Designing a minibinder against a Pseudanabaena nucleotidyltransferase

A tryptophan at the start of a helix, just past a loop with two prolines, is the landmark of this site on a nucleotidyltransferase from Pseudanabaena. Nearby lie small nonpolar side chains, several histidines and an acidic patch. The binder is a helical protein of 91 residues. All structures and binding effects here are computational predictions, with no experimental measurements behind them.

The target sequence, possibly one domain of the protein, is: MTDRPIDDFLQDILREIERIERFMADITSLQQFEQDEKTTYAVIRSLELIGEAVKKIPQSARIQNPEIPWKAIAGMRDILIHHYWDADLETVWDVTQHHLEPLKAIILKLLNTSD

The starting binder is: GEEVKEEFREASRELIKKLENFKDPKARRLVEDLQEALENDFYSMIYQFMDELLTFLFMPKNPDDEETREIKKIVKEYYRKFLEIMERLKQ

The two are predicted to dock like this:
């Protein structure tokens, strides 16, 4: 159960990014995000799943796309799973605002070339 | 380009100045890595450094450790400055 085709992990990442986009649809500021506990819990859960799946992305793809903070994204899963109530919501916000759309674009590109 | 790269270098020197007197090993490591980036081909290392900053920012808040909170506040301010600068580099 630990080895899945790479496309499965790419699709997991895509699905979770799209979930975050829906969760955040009506959130327009850090203050609003920090005050919406239900949304922050949902976003953090999706980021945990993204971080785990990102660990399965081949190094060759990471090297070709250095603008993605691969180490931080993969490592955030370990931090978020063990420090749920101590999560830095401003940093979570920054990830949703600056790093998910570039990651999504790369995931879509990888899914197209793996076919 | 060249003007935006120099802006990044100036912000990096400011961050070093703000962090260099902290004794926290993580802050010292950030300073060392940033100094190395400035001395070498900074542009090729910029993404690795941004990844390192974001990794540092994900560390849990510790309300009992005032030094760590101060360092994290400084790093957050400059991380956002670097993001703005990098956005202009892509244009």
């Amino acid at each position: 159960m630990t080895d899945r085709p790479i496309d499965d992990f790419l699709q997991d990442i895509l699905r979770e990014i799209e979930r975050i986009e829906r969760f955040m649809a009506d959130i327009t500021s850090l203050q609003q995000f920090e005050q919406d506990e239900k949304t922050t819990y949902a976003v953090i859960r999706s980021l945990e799943l993204i971080g785990e799946a990102v660990k399965k992305i081949p190094q060759s793809a990471r090297i070709q796309n250095p603008e993605i903070p691969w180490k931080a994204i993969a490592g955030m899963r370990d931090i978020l799973i063990h420090h749920y109530w101590d999560a830095d919501l401003e940093t979570v916000w920054d990830v949703t605002q600056h790093h998910l759309e570039p990651l999504k674009a790369i995931i879509l590109k990888l899914l197209n070339t793996s076919d | 380009g060249e003007e935006v790269k120099e802006e990044f270098r100036e912000a990096s020197r400011e961050l070093i100045k703000k962090l260099e007197n902290f004794k926290d090993p993580k802050a010292r490591r950030l300073v060392e890595d940033l100094q190395e980036a400035l001395e070498n081909d900074f542009y090729s290392m910029i993404y690795q450094f941004m990844d390192e900053l974001l990794t540092f920012l994900f560390m849990p808040k510790n309300p009992d450790d005032e030094e760590t909170r101060e360092i994290k506040k400084i790093v957050k301010e400059y991380y956002r400055k670097f993001l703005e600068i990098m956005e202009r580099l892509k244009q």

In the starting model, the binder's third helix lays Leu54, Leu57 and Phe58 across a surface formed by target Pro69, Ala72, Met76, Thr91 and Val95. Binder Asp51 hydrogen bonds to the backbone of target Trp70, Lys71 and Ala72. From the fourth helix, binder Lys72, Lys76 and Arg80 meet the acidic patch of target Asp88, Glu90 and Asp94. Each trial mutates the binder, starting from the best design so far.

Trial 1 combines Asn62Tyr, Arg80Gln and Leu83Phe, which relative to the starting design seem to strongly disfavor complex formation in the prediction. No reliable pose emerges. Originally, binder Arg80 forms salt bridges with target Glu90 and Asp94, Leu83 rests against target His98, and Asn62, in a loop, has no stable partner. Neutral glutamine cannot form those salt bridges, but any of the three mutations could contribute.

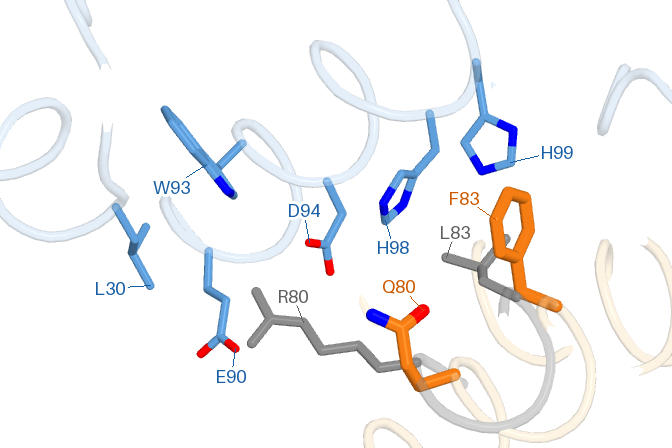
Arg80Gln and Leu83Phe near target Glu90, Asp94 and His98, with old side chains gray, new ones orange and target residues blue. Here and below, any dashes link polar atoms that lie close in one sampled model; the text goes by what most predictions agree on, which may be fewer bonds.

Trial 2 is Leu57Ser, which when introduced into this binder has essentially no effect on predicted binding. Serine touches target Thr91 as leucine does, and its backbone hydrogen bonds to that residue. Binder Lys61 also gains a backbone hydrogen bond with target Asp86. Leucine's bulk seems dispensable here, but with no gain, Leu57 stays.

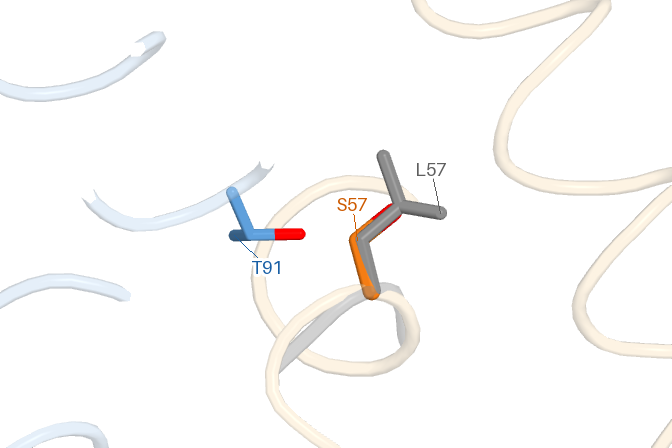
Leu57Ser beside target Thr91.

Trial 3 pairs Leu54Ala with Phe58Asn, and the pair appears highly detrimental to predicted binding. Binder Leu54 normally covers target Pro69, Ala72 and Val95, while Phe58 covers target Met76, Thr91 and Val95. The variant has no dependable pose. Shrinking one side chain and making the other polar probably strips away much of the hydrophobic contact.

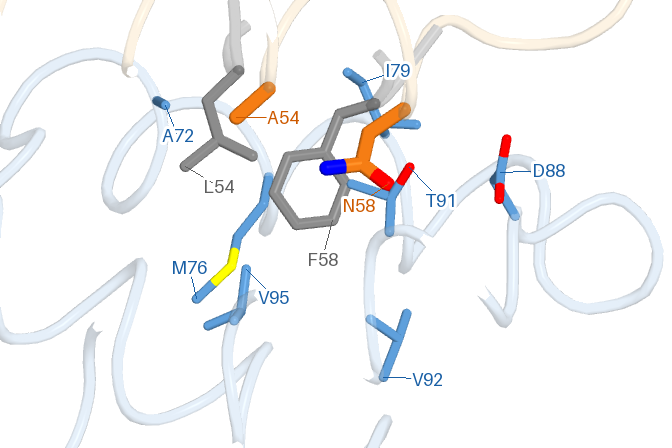
Leu54Ala and Phe58Asn, overlaid on the earlier pose, near target Ala72, Met76, Thr91 and Val95.

Trial 4 is Lys76Arg, which seems to favor complex formation in the model. On the binder's fourth helix, lysine forms salt bridges with target Asp88 and Glu90. Arginine keeps these, extends to target Asp94 and hydrogen bonds to target Thr91, and the Lys61 backbone bond to target Asp86 appears again. The broad guanidinium group can donate hydrogen bonds in several directions, which likely suits clustered carboxylates. Arg76 is carried forward.

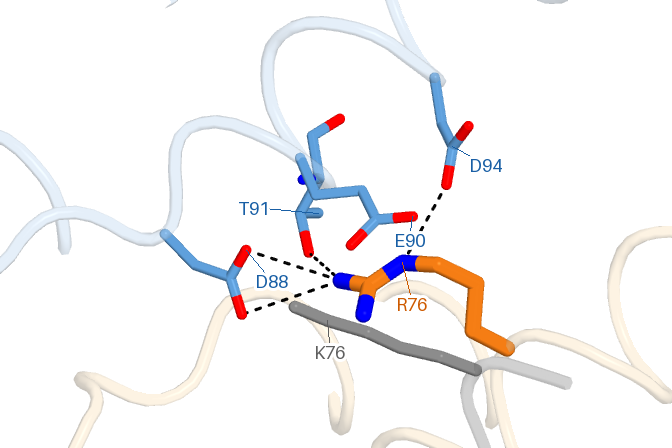
Lys76Arg among target Asp88, Glu90, Thr91 and Asp94.

Trial 5 introduces Lys72Phe, with no appreciable effect on computed binding. The salt bridge from binder Lys72 to target Asp88 disappears, and phenylalanine finds no lasting partner. Binder Lys61 pairs with Asp88 instead, giving up its backbone bond to target Asp86. That exchange may cushion the loss. Lys72 is retained.

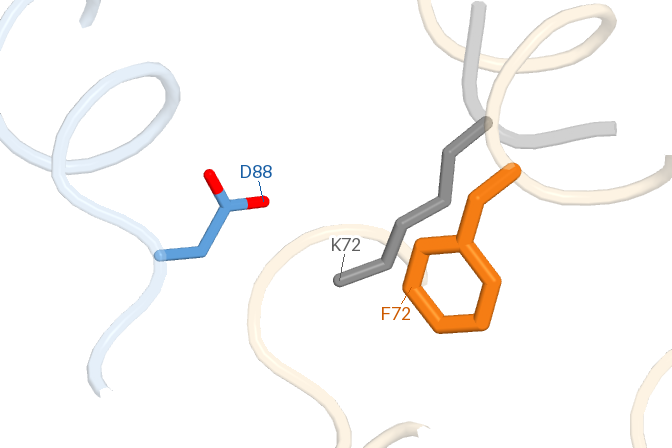
Lys72Phe near target Asp88.

Trial 6 is Arg76Ser, which appears detrimental to predicted binding. Where arginine engages target Asp88, Glu90, Thr91 and Asp94, serine only grazes Glu90. Binder Lys61 also loses its hold on target Asp86 and Asp88. Together with the lysine comparison, this suggests that the position benefits from reach and positive charge, and Arg76 stays.

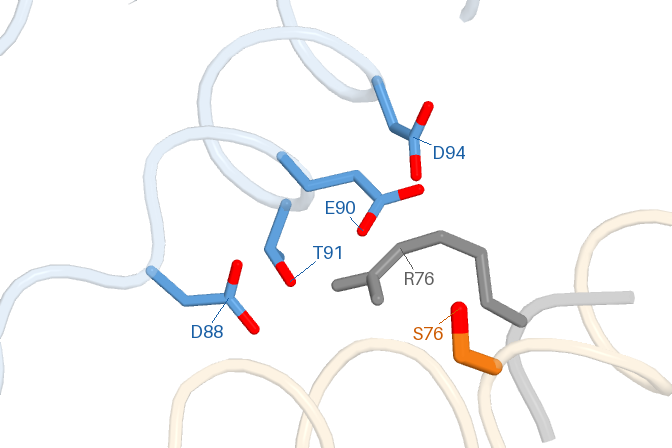
Arg76Ser facing target Asp88, Glu90, Thr91 and Asp94.

Trial 7 is Leu57Tyr, which relative to the best design so far is predicted to strongly disfavor complex formation. Tyrosine keeps leucine's contacts with target Thr91 and also lies against and hydrogen bonds to target Asp94. However, binder Arg76 loses its bonds to both residues. Since serine is tolerated here, the likely problem is a large ring crowding the arginine. A new hydrogen bond can cost more than it brings, and Leu57 is kept.

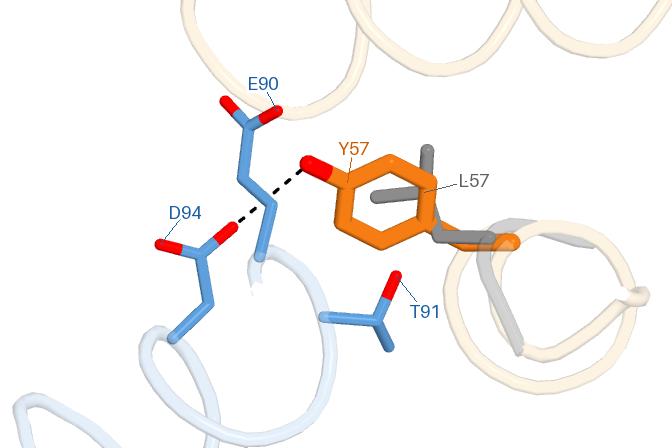
Leu57Tyr beside target Glu90, Thr91 and Asp94.

Trial 8 brings in Leu57Val and Phe58Tyr, which together severely impair modelled binding. The original residues sit against target Thr91, with Phe58 also reaching target Met76 and Val95, but the variant cannot be placed with confidence. Tyrosine may push a hydroxyl into nonpolar surroundings, and beta-branched valine is less comfortable in a helix than leucine. This trial cannot separate those possibilities.

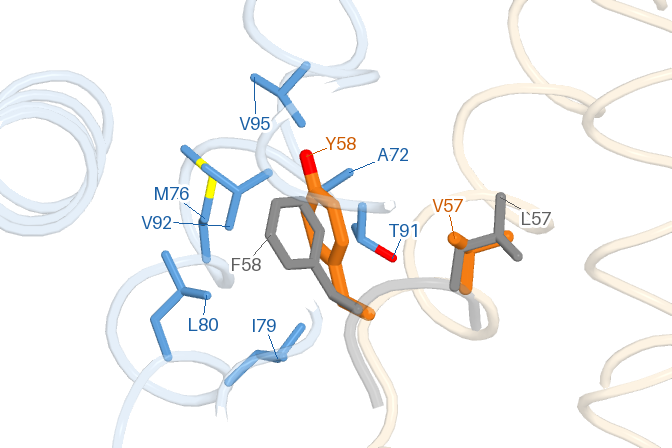
Leu57Val and Phe58Tyr near target Met76, Thr91 and Val95.

Trial 9 is Asp51Phe, which appears harmful to predicted binding. The binder's aspartate accepts hydrogen bonds from the backbone of target Trp70, Lys71 and Ala72, whose amide groups are exposed at the start of a helix. Phenylalanine cannot cap a helix this way and instead leans on target Pro69, Ala72 and Ile73. The pose shifts, taking binder Tyr47 from target Pro66 and Glu67 to Pro69 and Pro102. The new contacts apparently do not repay the lost cap, so Asp51 stays.

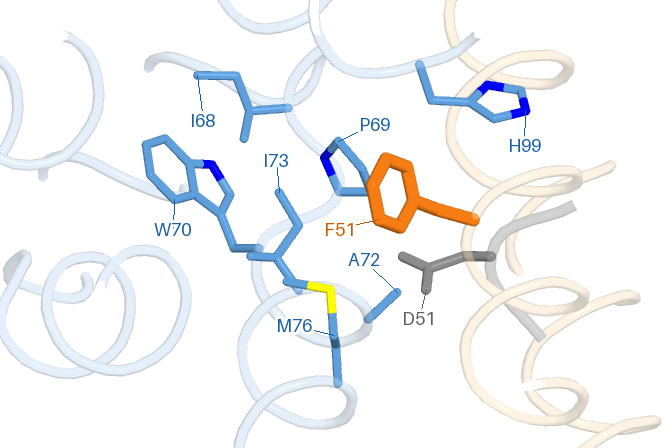
Asp51Phe near target Pro69, Trp70, Ala72 and Ile73.

Trial 10 combines Asp51Asn, Leu54Pro and Arg76Glu, which seem to heavily disfavor the modelled complex. No trustworthy pose is found, so the explanation rests on chemistry. Asparagine removes the charge from the cap at target Trp70, proline tends to disrupt the binder helix where Leu54 meets target Val95, and glutamate points a negative charge at the acidic patch. Any of these could be responsible.

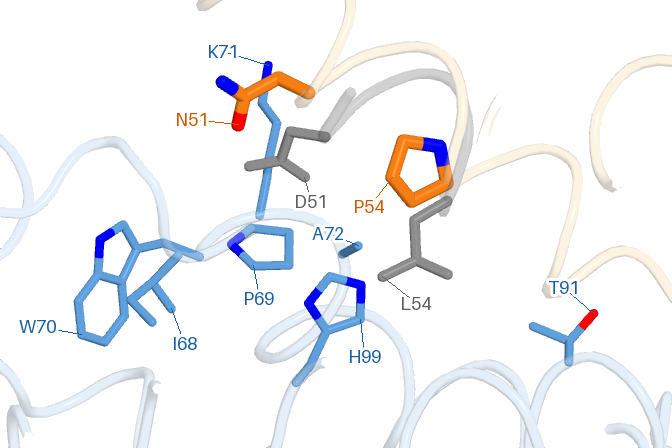
Asp51Asn and Leu54Pro, overlaid on the earlier pose, near target Pro69, Trp70, Lys71 and Ala72.

Trial 11 introduces Leu54Trp, Thr55Tyr and Arg76Glu, and predicted binding is greatly impaired. Again the placement is uncertain. Large rings replace binder Leu54, which sits on target Ala72 and Val95, and Thr55, which only brushes target Lys71 and Ala72. They may not fit, but the charge reversal facing target Glu90 and Asp94 could also account for the result.

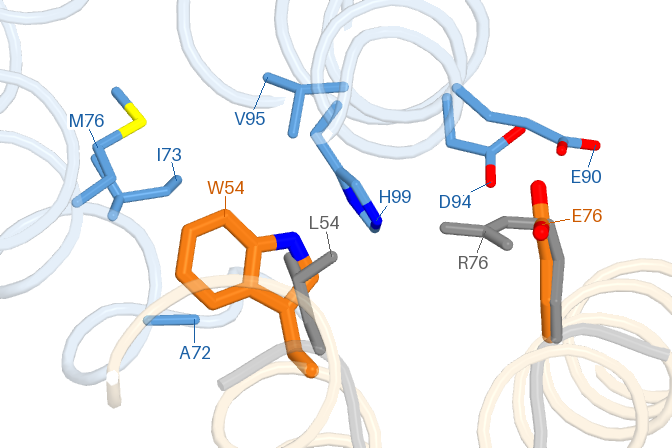
Leu54Trp and Arg76Glu, overlaid on the earlier pose, near target Ala72, Glu90, Asp94 and Val95.

Trial 12 pairs Asp51Thr with Leu54Phe, which appear very detrimental to computed binding. Threonine touches target Lys71 but makes none of the aspartate's backbone hydrogen bonds. Phenylalanine keeps target Ala72 and Val95, but neither new residue holds target Pro69. Losing the cap is a plausible cause, as with Asp51Phe, though the larger ring at binder position 54 may add to it.

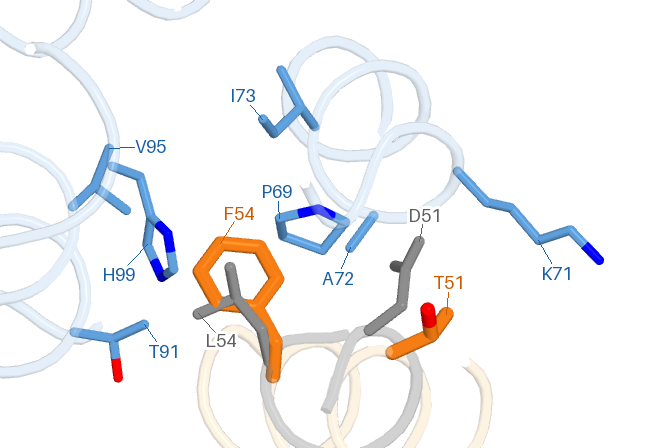
Asp51Thr and Leu54Phe near target Pro69, Lys71, Ala72 and Val95.

Trial 13 combines Glu52Asn and Phe58Leu, which relative to the best design so far seem to favor the predicted complex. Binder Glu52 has no persistent contact, whereas asparagine hydrogen bonds to target Lys71. Leucine keeps phenylalanine's contacts with target Met76 and Thr91, and trades target Val95 for Ala72. The gain could come from the new polar contact, a better hydrophobic fit or both. Both mutations are carried forward.

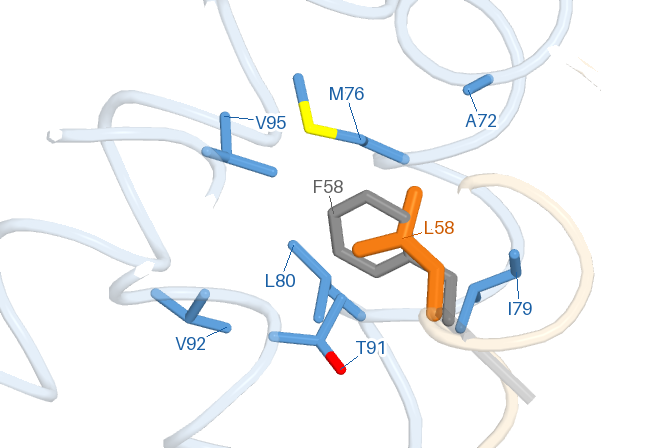
Phe58Leu near target Ala72, Met76, Thr91 and Val95.

Trial 14 introduces Lys61Gly, Arg76Lys and Leu83Ser, which sharply impair predicted binding. Glycine in the binder's loop loses the backbone bond to target Asp86. Lysine keeps the salt bridges with target Asp88 and Glu90 but not arginine's bonds to target Thr91 and Asp94, and serine loses leucine's contact with target His98. Reversing Lys76Arg probably explains some of the decline, with the other losses possibly adding to it.

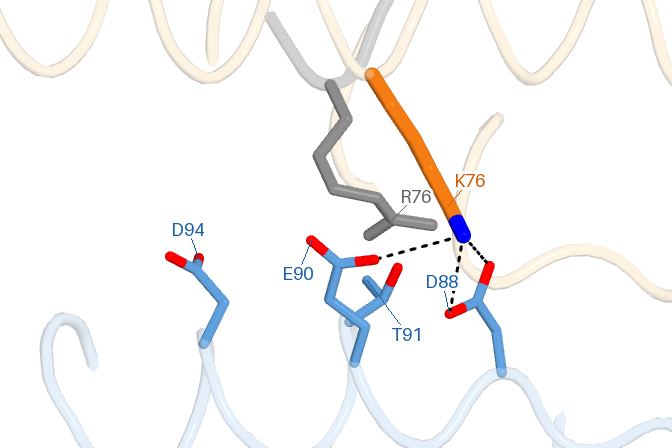
Arg76Lys facing target Asp88, Glu90, Thr91 and Asp94.

Trial 15 combines Ile74Val, Arg80Tyr and Leu83Arg on the fourth helix, and the set appears beneficial to modelled binding. Tyr80 replaces the old salt bridges to target Glu90 and Asp94 with a hydrogen bond to Glu90. Arg83 takes over the pairing with Asp94, and hydrogen bonds to target His98 while still lying against it. Binder position 74 has no steady contact before or after. Elsewhere, binder Tyr79 gains a hydrogen bond to Asp94, Asp33 pairs with target Lys71, and Leu58 loses target Met76. Relocating the positive charge may serve both Asp94 and His98, although no mutation is tested alone. All three are carried forward.

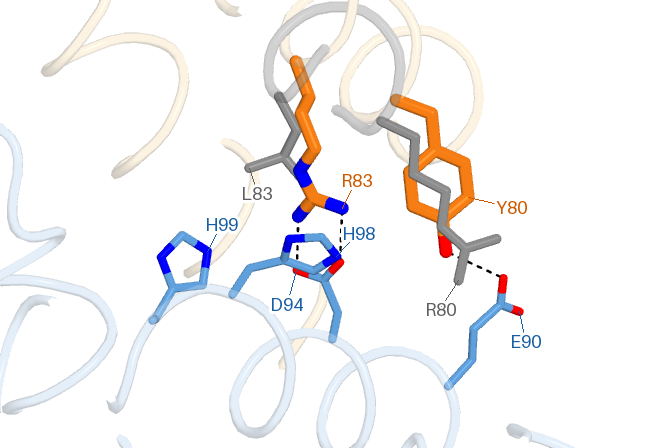
Arg80Tyr and Leu83Arg near target Glu90, Asp94 and His98.

Trial 16 pairs Asp51Tyr with Leu54Met, which seem to strongly disfavor complex formation in the model. Tyrosine abandons the cap for target Ile73 and His99, hydrogen bonding to the latter's backbone. Methionine keeps target Val95 and His99 but loses Pro69 and Ala72. The pose shifts, separating binder Asn52 from target Lys71. The resemblance to Asp51Phe suggests that the aspartate helps hold the binder in register.

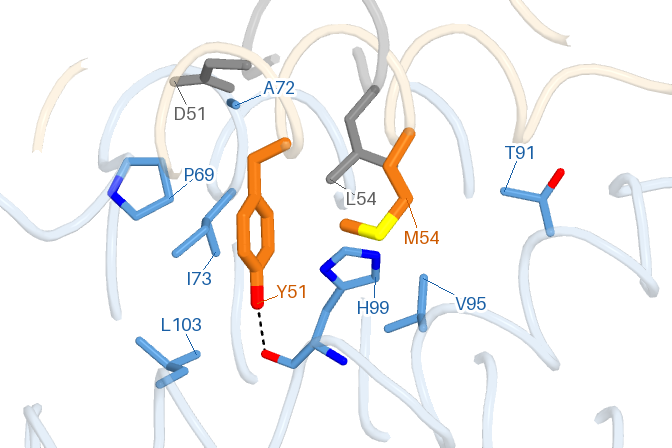
Asp51Tyr and Leu54Met near target Pro69, Ala72, Val95 and His99.

Trial 17 introduces Lys72His and Arg83Gln, which impair predicted binding. Histidine makes only glancing contact with target Asp88, and binder Lys61 again takes up that salt bridge. Glutamine hydrogen bonds to target Asp94 but lacks arginine's charge and its contact with target His98. Because Lys72Phe is tolerated in an earlier design, Arg83Gln is the likelier cause, though it is not isolated.

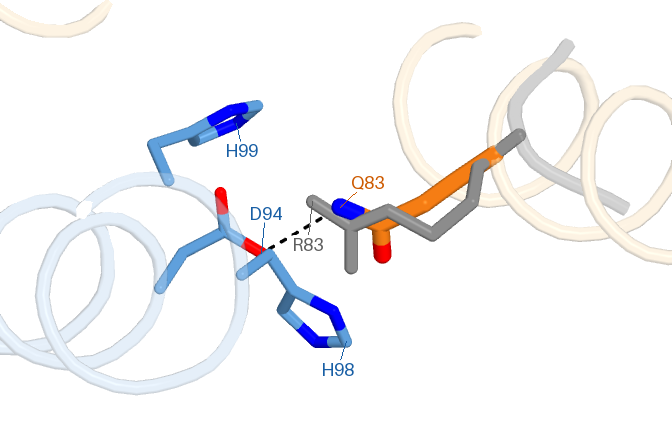
Arg83Gln near target Asp94, His98 and His99.

The best design overall comes from trial 15 and carries Glu52Asn, Phe58Leu, Ile74Val, Lys76Arg, Arg80Tyr and Leu83Arg. It is predicted to bind far better than the starting design, with a confidently modelled interface.

Its sequence is: GEEVKEEFREASRELIKKLENFKDPKARRLVEDLQEALENDFYSMIYQFMDNLLTFLLMPKNPDDEETREIKKVVREYYYKFREIMERLKQ

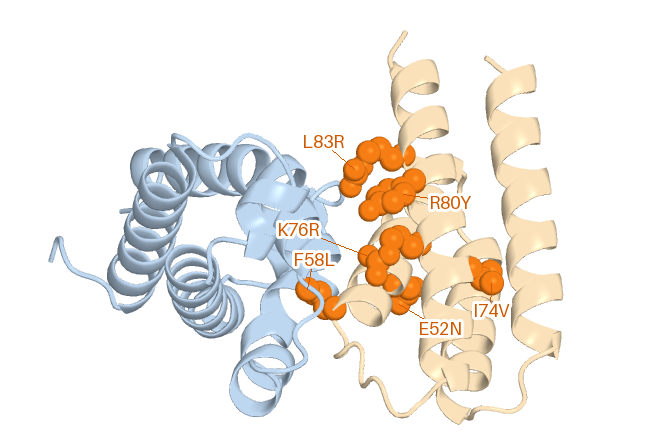
The final complex, with the target pale blue, the binder pale orange and side chains that differ from the start as orange spheres.

For this target, the predictions favor an aspartate at binder position 51, capping the target helix that begins at Trp70. Beside it they favor leucine at binder positions 54 and 58, covering the surface around target Ala72, Thr91 and Val95, with Asn52 reaching target Lys71. Every variant that replaces Asp51 or Leu54 fares worse, although Leu54 is never changed alone, and Asn52 and Leu58 are supported only as a pair.

Toward the target's acidic patch, the clearest preference is arginine at binder position 76, ahead of both lysine and serine. Arg83, against target Asp94 and His98, is favored in company with Tyr80, which hydrogen bonds to target Glu90. Binder position 72 is more forgiving, and position 57 accepts leucine or serine. The predictions argue against aromatic rings at binder positions 51 and 57, against stripping the hydrophobic contact at 54 and 58, and, on evidence from combined mutations, against a negative charge at 76.